The target is FAD:protein FMN transferase from Bacillales, or possibly one domain of it.

Target sequence: MNKHSKCFQMMGTIINLCIYHENGDYLLNQAHSILRKFESRYTINKAYSELIEVNQNSGIQAVTVGEDLYDLVKLGKEVSINSNGIFNIAIGPLVKLWNIGFKNARLPSKKEIRDCLSLINPQKIELNDSQHSIHLMKMGMAIDLGAIAKGYFADQLKQFFTEHGVKNGLIDLGGNVLSIGSSPVQRDGYWHVGIQNPFKSRGNIIGVVLTKDRSVVTSGIYERYFHQENNTYHHILDSKTGYPLENDIASVTIISDNSVAGEIWTTLGFADLANISIKRLNAEKNIEGIIIAKDGKMFVTSGLMADHSVDTEQASKFLYI

The site combines an exposed strand edge with neighbouring hydrophobic side chains and charged loops. A 63-residue minibinder pairs its first strand with that edge.

Starting binder sequence: MSKSSNFKIILVWPEPDGKLKYRLKGLTKEERKELKEIVDKYNNGEIDEKEVWKQVIEFIDSL

Predicted structure:
Amino acid sequence: MNKHSKCFQMMGTIINLCIYHENGDYLLNQAHSILRKFESRYTINKAYSELIEVNQNSGIQAVTVGEDLYDLVKLGKEVSINSNGIFNIAIGPLVKLWNIGFKNARLPSKKEIRDCLSLINPQKIELNDSQHSIHLMKMGMAIDLGAIAKGYFADQLKQFFTEHGVKNGLIDLGGNVLSIGSSPVQRDGYWHVGIQNPFKSRGNIIGVVLTKDRSVVTSGIYERYFHQENNTYHHILDSKTGYPLENDIASVTIISDNSVAGEIWTTLGFADLANISIKRLNAEKNIEGIIIAKDGKMFVTSGLMADHSVDTEQASKFLYI
Amino acid sequence: MSKSSNFKIILVWPEPDGKLKYRLKGLTKEERKELKEIVDKYNNGEIDEKEVWKQVIEFIDSL
């Protein structure tokens, strides 16, 4: 009965917010304003933002930014260092160089790539907690938050809604799905989150995750690419080589307590061959994962295995597609 | 959440031979039987891919 929803375009995607609350339209309007404020600080696709100012001052000076942007960059730097660059917020120069997903995409020269590798070191991001200032220590450095920002903002919206008495809802930021509490419209009380088949058009699923109060994030490689010299290049870049990742993974889906962890772990789940990456995901206590390989095989973490425990063997006995 | 978290999952995917397989967690014996019957109709050639997915989604919505 008290269902309210709002759909709009922002952050290069379609955003769908659905909440159950007496004052839902008012809260959805406030949530829209919150997202607008976040976007104004982090976007790199407009003439000005706080993040653009940080990037333009690389090698020159520190820039003081709003607390939300500062906290996001601090988290991103920590994850970038701890993952040895598998996740890397300093990847901006390389993303710009490849330009995948835009009409001017091209294969950079080996020299261009090599020169960019010197500009993507997250250790060269200098932070000052007391001033909330960010200094990119080398001219030409640039921060790109595209791998983490939607998850962070989804978590901030959930906190906002929860603090204002929303007990049930669904936050969908371009397919990054975060639920609030139980579903009041499903008989089992679970939110039903579809998993996209990475080999078919949008709307074709390969499974459903039934969750309460959880994040479900999927990342796939087939969304943006171009062809040159008989090679296919896609938008997931390897910080170590400067080239698109070479592995056997088509998509990674992460189920987690919050959406920012989902963003981080989908990226980390792409780091290696599917049979190795699934073991890395399975070692993490607070997530579950689904990897779909390019050959159609499906790998799942132990918490997604059948209830009846018919077979105790793990990844080598997992589901194949 | 722990690795033995309290959520449900329904995975239904095609194998290279065109048959559908499934993996289920958190469903009752009756619910598992119902889904098996739907998948068997497709694997036996009684319904096509569009119809099997329609019935799987209707089954999920009935939970």

Below, residues numbered up to 63 are the binder's, and all higher numbers are the target's. Structures and outcomes alike are computed, and none has been checked by experiment. Each trial modifies the running best, initially the starting binder.

Trial 1. What do K8M, E15A, K25S and L27E do together? Binder Lys8 and Lys25 form salt bridges with target Asp188 and Asp307, respectively. Glu15 grazes Ile321, and Leu27 has no lasting contact.

Prediction: Computed binding goes down, and the variant cannot be placed reliably on the target. Losing the salt bridges is a plausible cause, though no substitution is tested alone.

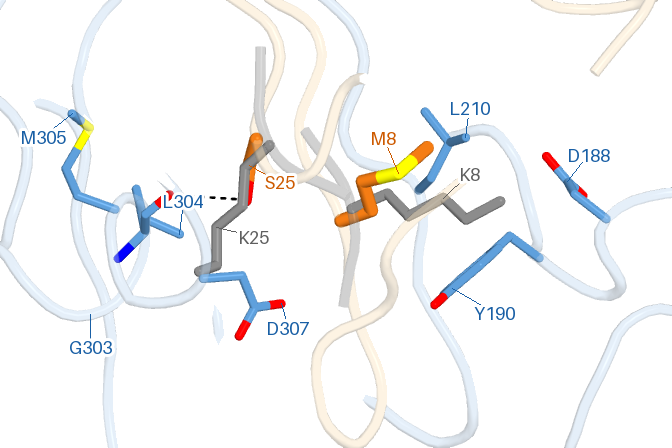
K8M and K25S near target Asp188 and Asp307, with old side chains gray, new ones orange and target residues blue. Each close-up shows one of several predicted models, with close polar atoms joined by dashes; a bond that most other predictions lack is treated as absent in the text.

Trial 2. How do K8H, L11I, E15T and R23K fare? Lys8 pairs with Asp188 and Leu11 rests on Met298, while Glu15 skims Ile321 and Arg23 skims Leu304 and Ala306.

Prediction: The variant ranks lower, with no dependable pose. Histidine, mostly uncharged, may replace Lys8 poorly, but the other changes could also contribute.

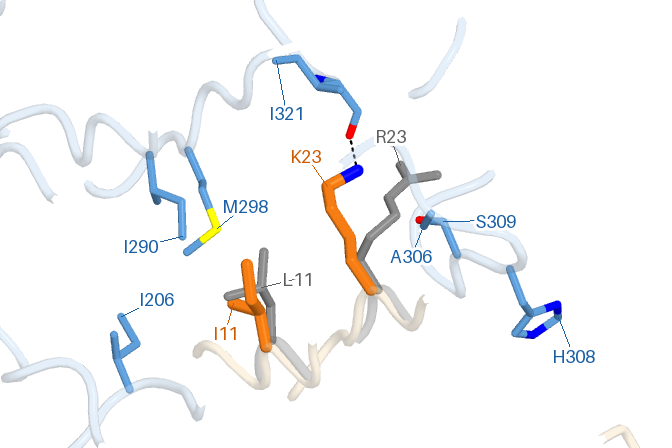
R23K and L11I with target Ile290, Met298 and Ala306.

Trial 3. What follows from R23L alone? Arg23, on the second strand, only brushes target Leu304 and Ala306.

Prediction: Computed binding goes up sharply, making this the running best. Leu23 nestles against Val300, Val310, Ala315 and Phe318. These are all nonpolar, so they probably favor a side chain that can be buried without stripping water from a charge.

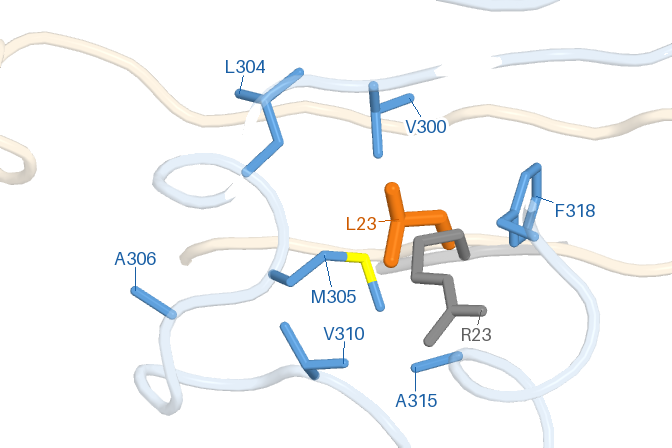
R23L with target Val300, Val310, Ala315 and Phe318.

Trial 4. What about S4F, F7L, I10L and W13K? Ser4, in the opening loop, has no regular partner. Along the first strand, Phe7 touches Arg214, Ile255 and their neighbours, Ile10 pairs with the Val208 backbone, and Trp13 lies against a patch including Ile206 and Met298.

Prediction: The set ranks higher and is carried forward. Phe4 settles among Arg214, Ile255, Ser256 and Asn286 to Glu288. Leu7 retains Ile255, Leu10 keeps the backbone pairing, and Lys13 meets Met298 and Phe318. The new ring may outweigh contacts surrendered elsewhere, although its effect is not isolated.

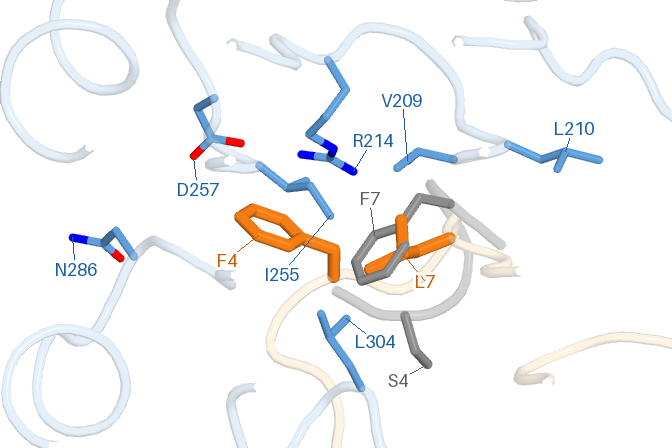
F7L and S4F with target Arg214, Ile255 and Asn286.

Trial 5. How does the design respond to N6L, I9M and L11F? Asn6 bonds through its backbone to Thr211, Ile9 touches Leu304, and Leu11 sits against Ile290 and Phe318.

Prediction: Modelled binding is greatly reduced, and no reliable pose emerges. The longer or bulkier side chains may crowd the paired strand, even though they remain hydrophobic.

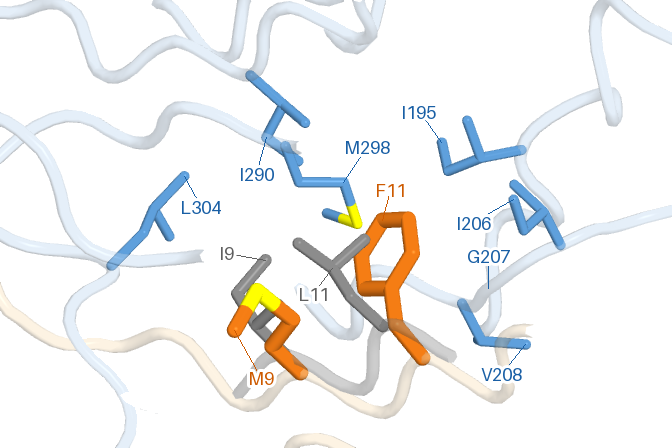
L11F and I9M with target Ile290, Met298 and Leu304.

Trial 6. What comes of F4M, L7N, P14D and I60Y? Phe4 and Leu7 share Ile255, Pro14 grazes Ile206, and Ile60, in the second helix, contacts His192 and Val208.

Prediction: The variant ranks far lower, with its placement uncertain. Removing the ring and introducing polar groups beside hydrophobic target residues could both be costly.

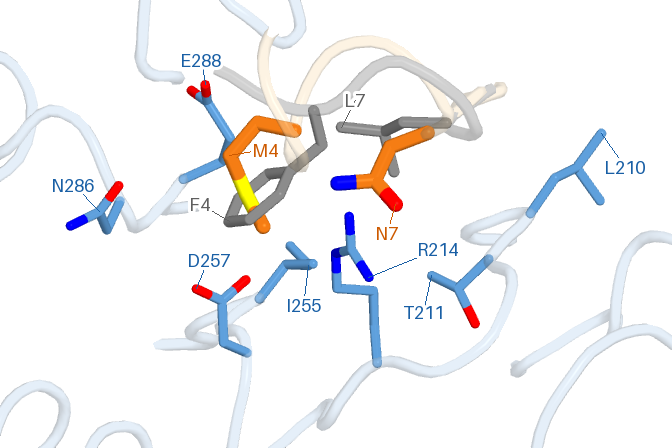
F4M and L7N with target Arg214, Ile255 and Glu288.

Trial 7. Where do N6D, K21N and L63S lead? Asn6 touches Tyr190, Thr211 and Lys212, Lys21 lies along Gln314 and Lys317, and the terminal Leu63 meets Leu210.

Prediction: Computed binding goes down. Asp6 gains a salt bridge to Arg214, but the earlier contacts at position 6 disappear, Asn21 keeps only Lys317, and Ser63 leaves Leu210. The new charge pair apparently cannot cover these losses.

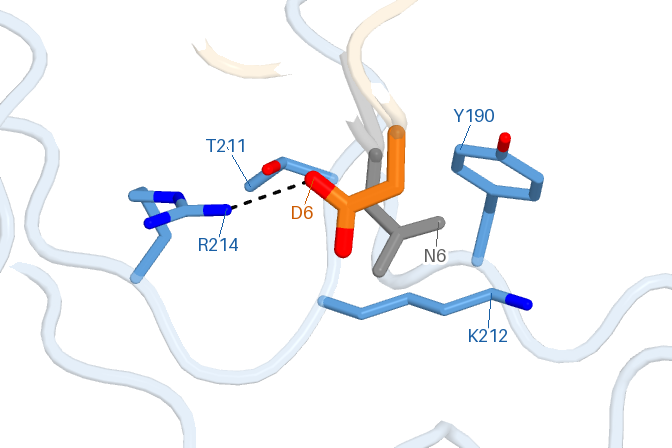
N6D with target Tyr190, Lys212 and Arg214.

Trial 8. Does S62T matter? Ser62 ends the second helix and has no consistent target contact.

Prediction: The substitution is expected to be deleterious. The backbones of Thr62 and Leu63 bond to Arg187 and Asp188, while Ile60 loses His192 and Leu63 loses Leu210. Threonine's branched side chain may shift the helix end unfavorably.

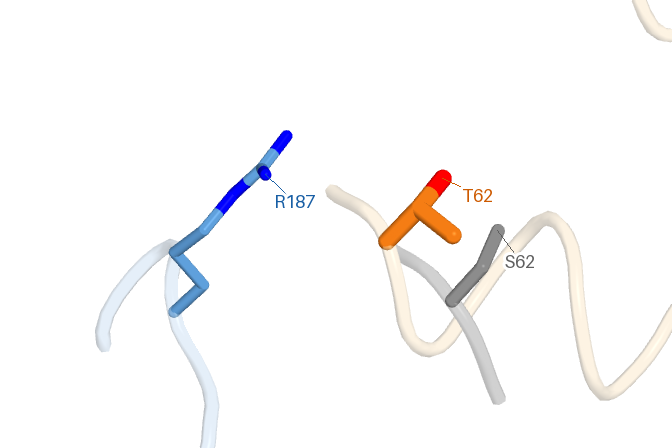
S62T with target Arg187.

Trial 9. What happens with S5K, N6G and I60F? Ser5 has no steady partner, Asn6 contacts Tyr190, Thr211 and Lys212, and Ile60 meets His192 and Val208.

Prediction: Computed binding drops steeply. Lys5 only brushes Arg214, Gly6 makes a backbone bond to Tyr190, and Phe60 reaches Leu210 as Leu63 leaves it. Glycine may loosen the loop, but the contacts do not explain so large a fall.

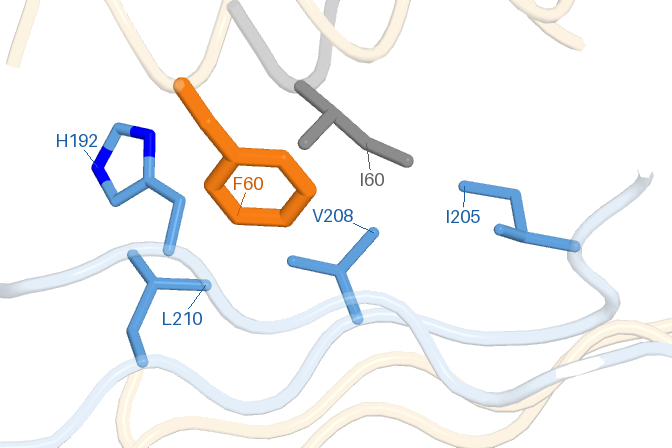
I60F with target His192, Val208 and Leu210.

Trial 10. What is the effect of L23D? Leu23 lies against target Val300, Ala306, Ala315 and Phe318.

Prediction: The design ranks far lower. Asp23 makes only glancing contacts, and binder Leu11 loses Ile290 and Phe318. With arginine and aspartate both inferior to leucine, this patch seems to disfavor charge of either sign.

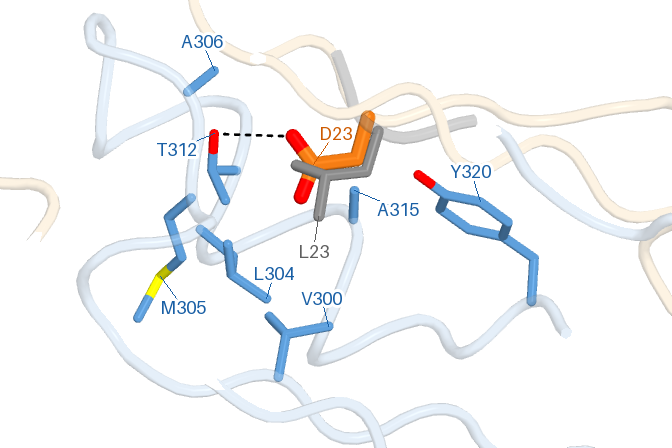
L23D with target Val300, Ala306 and Ala315.

Trial 11. How do K3M, K25V, R32K and L63F compare with the running best? Lys3 hydrogen-bonds to the backbones of Asn282, Glu284 and Ile287. Lys25 pairs with Asp307, Arg32 grazes Asp311, and Leu63 touches Leu210.

Prediction: Modelled binding is much reduced. Met3 keeps only Lys285, Val25 touches Asp307 without a salt bridge, and Lys32 stays peripheral, although Phe63 adds backbone bonds. Methionine cannot replace lysine's side-chain hydrogen bonds, which may account for part of the loss.

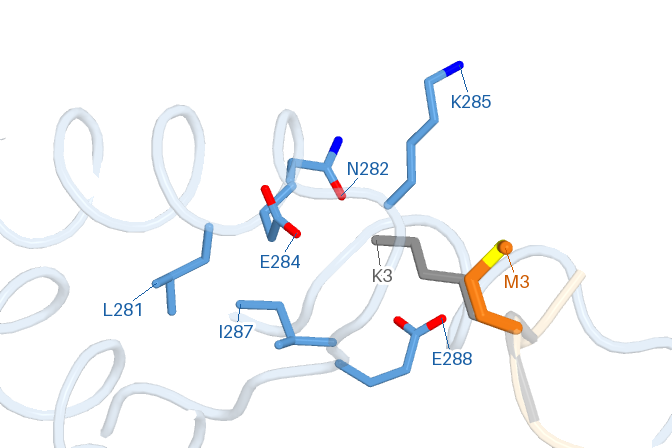
K3M with target Asn282, Glu284 and Ile287.

Trial 12. What do F4N, V12L, K13E and E15M bring? Phe4 occupies the patch around Ile255, Val12 pairs with the Ile206 backbone, Lys13 touches Met298 and Phe318, and Glu15 skims Lys317.

Prediction: The set ranks lower. Asn4 scarcely reaches Glu288, whereas Leu12 and Glu13 preserve the earlier contacts and Met15 finds no partner. The missing aromatic ring is the likeliest cause.

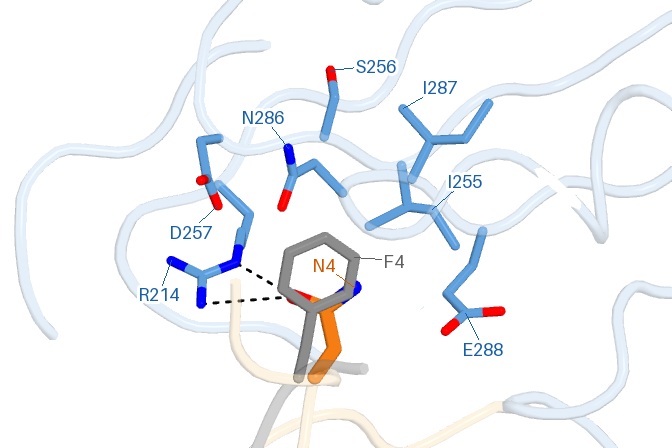
F4N with target Arg214, Ile255 and Glu288.

Trial 13. What results from M1V, L10V, L11V and L63E? Met1 brushes Glu288 and Gly303, Leu10 pairs with Val208, Leu11 meets Ile290 and Phe318, and Leu63 rests on Leu210.

Prediction: Computed binding goes down a long way. Val1 and Val10 behave much as their predecessors do, but Val11 shifts to Ile206, Gly207 and Met298, and Glu63 leaves Leu210. Shorter reach at position 11 and a negative charge near Asp188 may both hurt.

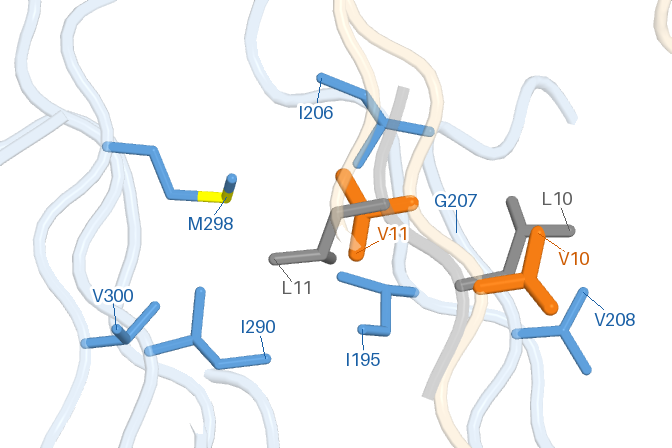
L11V and L10V with target Ile206, Val208 and Ile290.

Trial 14. How about L11K, K13R, L20V and Y22A? Leu11 contacts Ile290 and Phe318, and Lys13 contacts Met298 and Phe318. Tyr22 leans on Gln314, which Leu20 just reaches.

Prediction: The combination is computed to be strongly deleterious and yields no trustworthy pose. Placing a charge in the nonpolar surroundings of position 11 is a likely contributor.

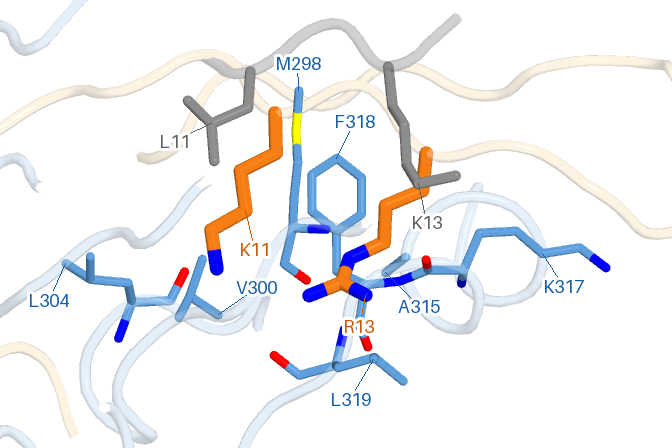
L11K and K13R, overlaid on the earlier design's pose, with target Met298 and Phe318.

Trial 15. What changes with S5D, Y22D, L24M and L63K? Ser5 lacks a stable contact, Tyr22 touches Gln314, Leu24 grazes Ala306, and Leu63 meets Leu210.

Prediction: The variant ranks much lower, and its position on the target is unresolved. Exchanging the packing side chains at 22 and 63 for charges may matter, but there are no reliable contacts to show it.

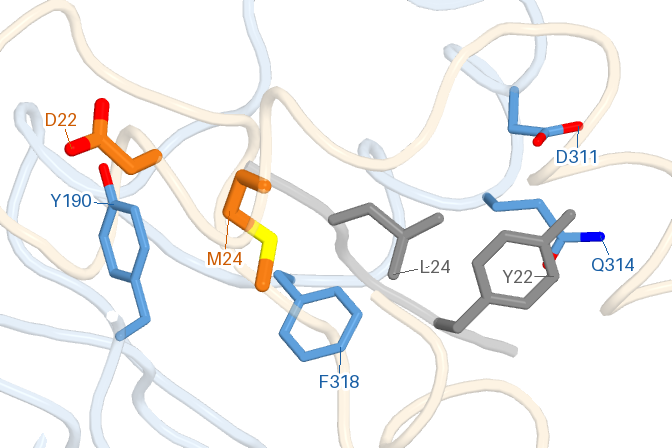
Y22D and L24M, overlaid on the earlier design's pose, with target Gln314 and Phe318.

Trial 16. How do E15Q, K25Y and I60L fare? Glu15 skims Lys317, Lys25 touches Leu304 and pairs with Asp307, and Ile60 contacts His192 and Val208.

Prediction: Computed binding is improved, and the set joins the running best. Tyr25 lies against Leu304 and Asp307, Leu60 spans Val208 and Leu210, and Gln15 has no steady partner. The binder's Gly26 backbone also bonds to Asp307. This packing may compensate for the lost salt bridge, though no single substitution can be credited.

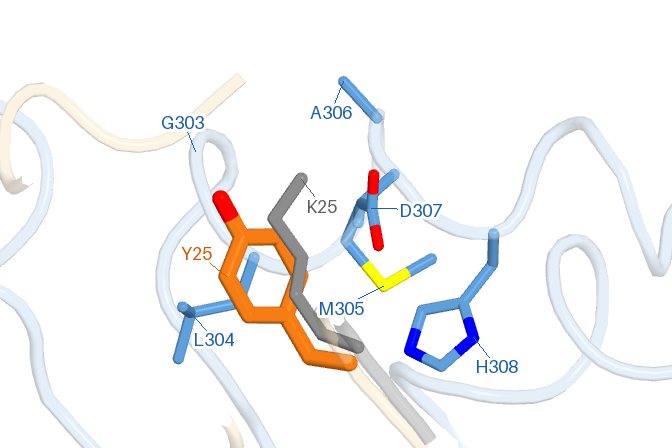
K25Y with target Leu304 and Asp307.

Trial 17. What does K21A do? In the running best, Lys21 on the second strand has no persistent target contact.

Prediction: The substitution is expected to be beneficial and is kept. Ala21 touches Lys317, while binder Leu11 regains Phe318, Lys13 bonds to the Lys317 backbone, and the Tyr22 backbone bonds to Gln314. Removing a long, positive side chain near Lys317 probably lets the surfaces approach more closely.

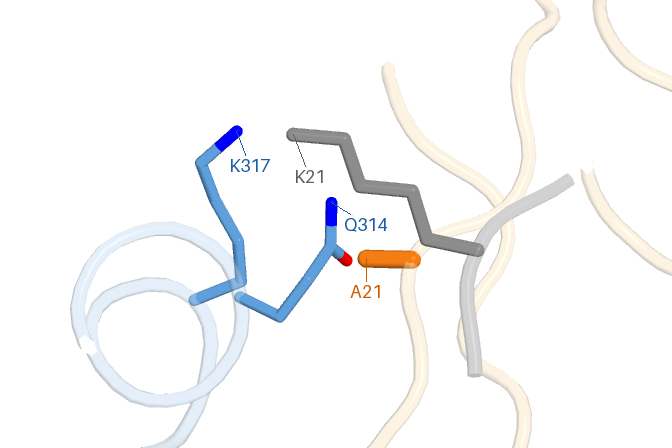
K21A with target Gln314 and Lys317.

The overall best design carries S4F, F7L, I10L, W13K, E15Q, K21A, R23L, K25Y and I60L. It ranks far higher than the start, and its interface is predicted with confidence.

Final binder sequence: MSKFSNLKILLVKPQPDGKLAYLLYGLTKEERKELKEIVDKYNNGEIDEKEVWKQVIEFLDSL

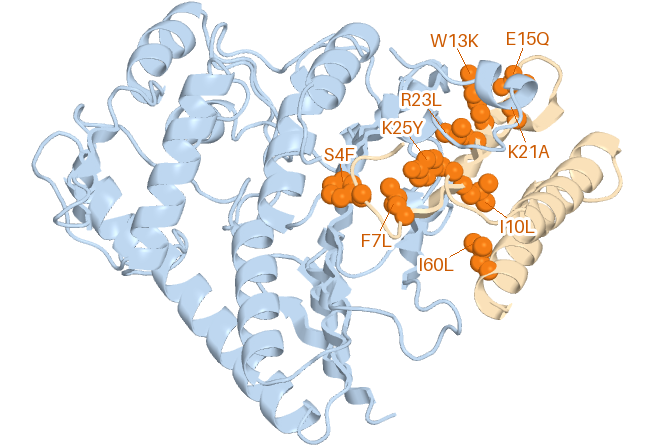
The final complex, with the target pale blue, the binder pale orange and side chains that differ from the start as orange spheres.

The predictions favor a binder strand whose positions 8, 10 and 12 pair with the backbones of target Leu210, Val208 and Ile206, with Lys8 reaching Asp188. Single substitutions give the firmest side-chain lessons: a hydrophobic leucine at 23 against Val300 and Phe318, a small alanine at 21 beside Lys317, and serine over threonine at 62.

Grouped substitutions suggest, less firmly, an aromatic ring at 4 near Ile255, a hydrogen-bond donor at 3, tyrosine at 25 against Leu304, and medium-sized aliphatic residues at 9, 11 and 60. The predictions argue against charge at 23 and, more tentatively, against altering the size or charge of Leu11, replacing Asn6 or Leu63, or giving up the Lys8 salt bridge.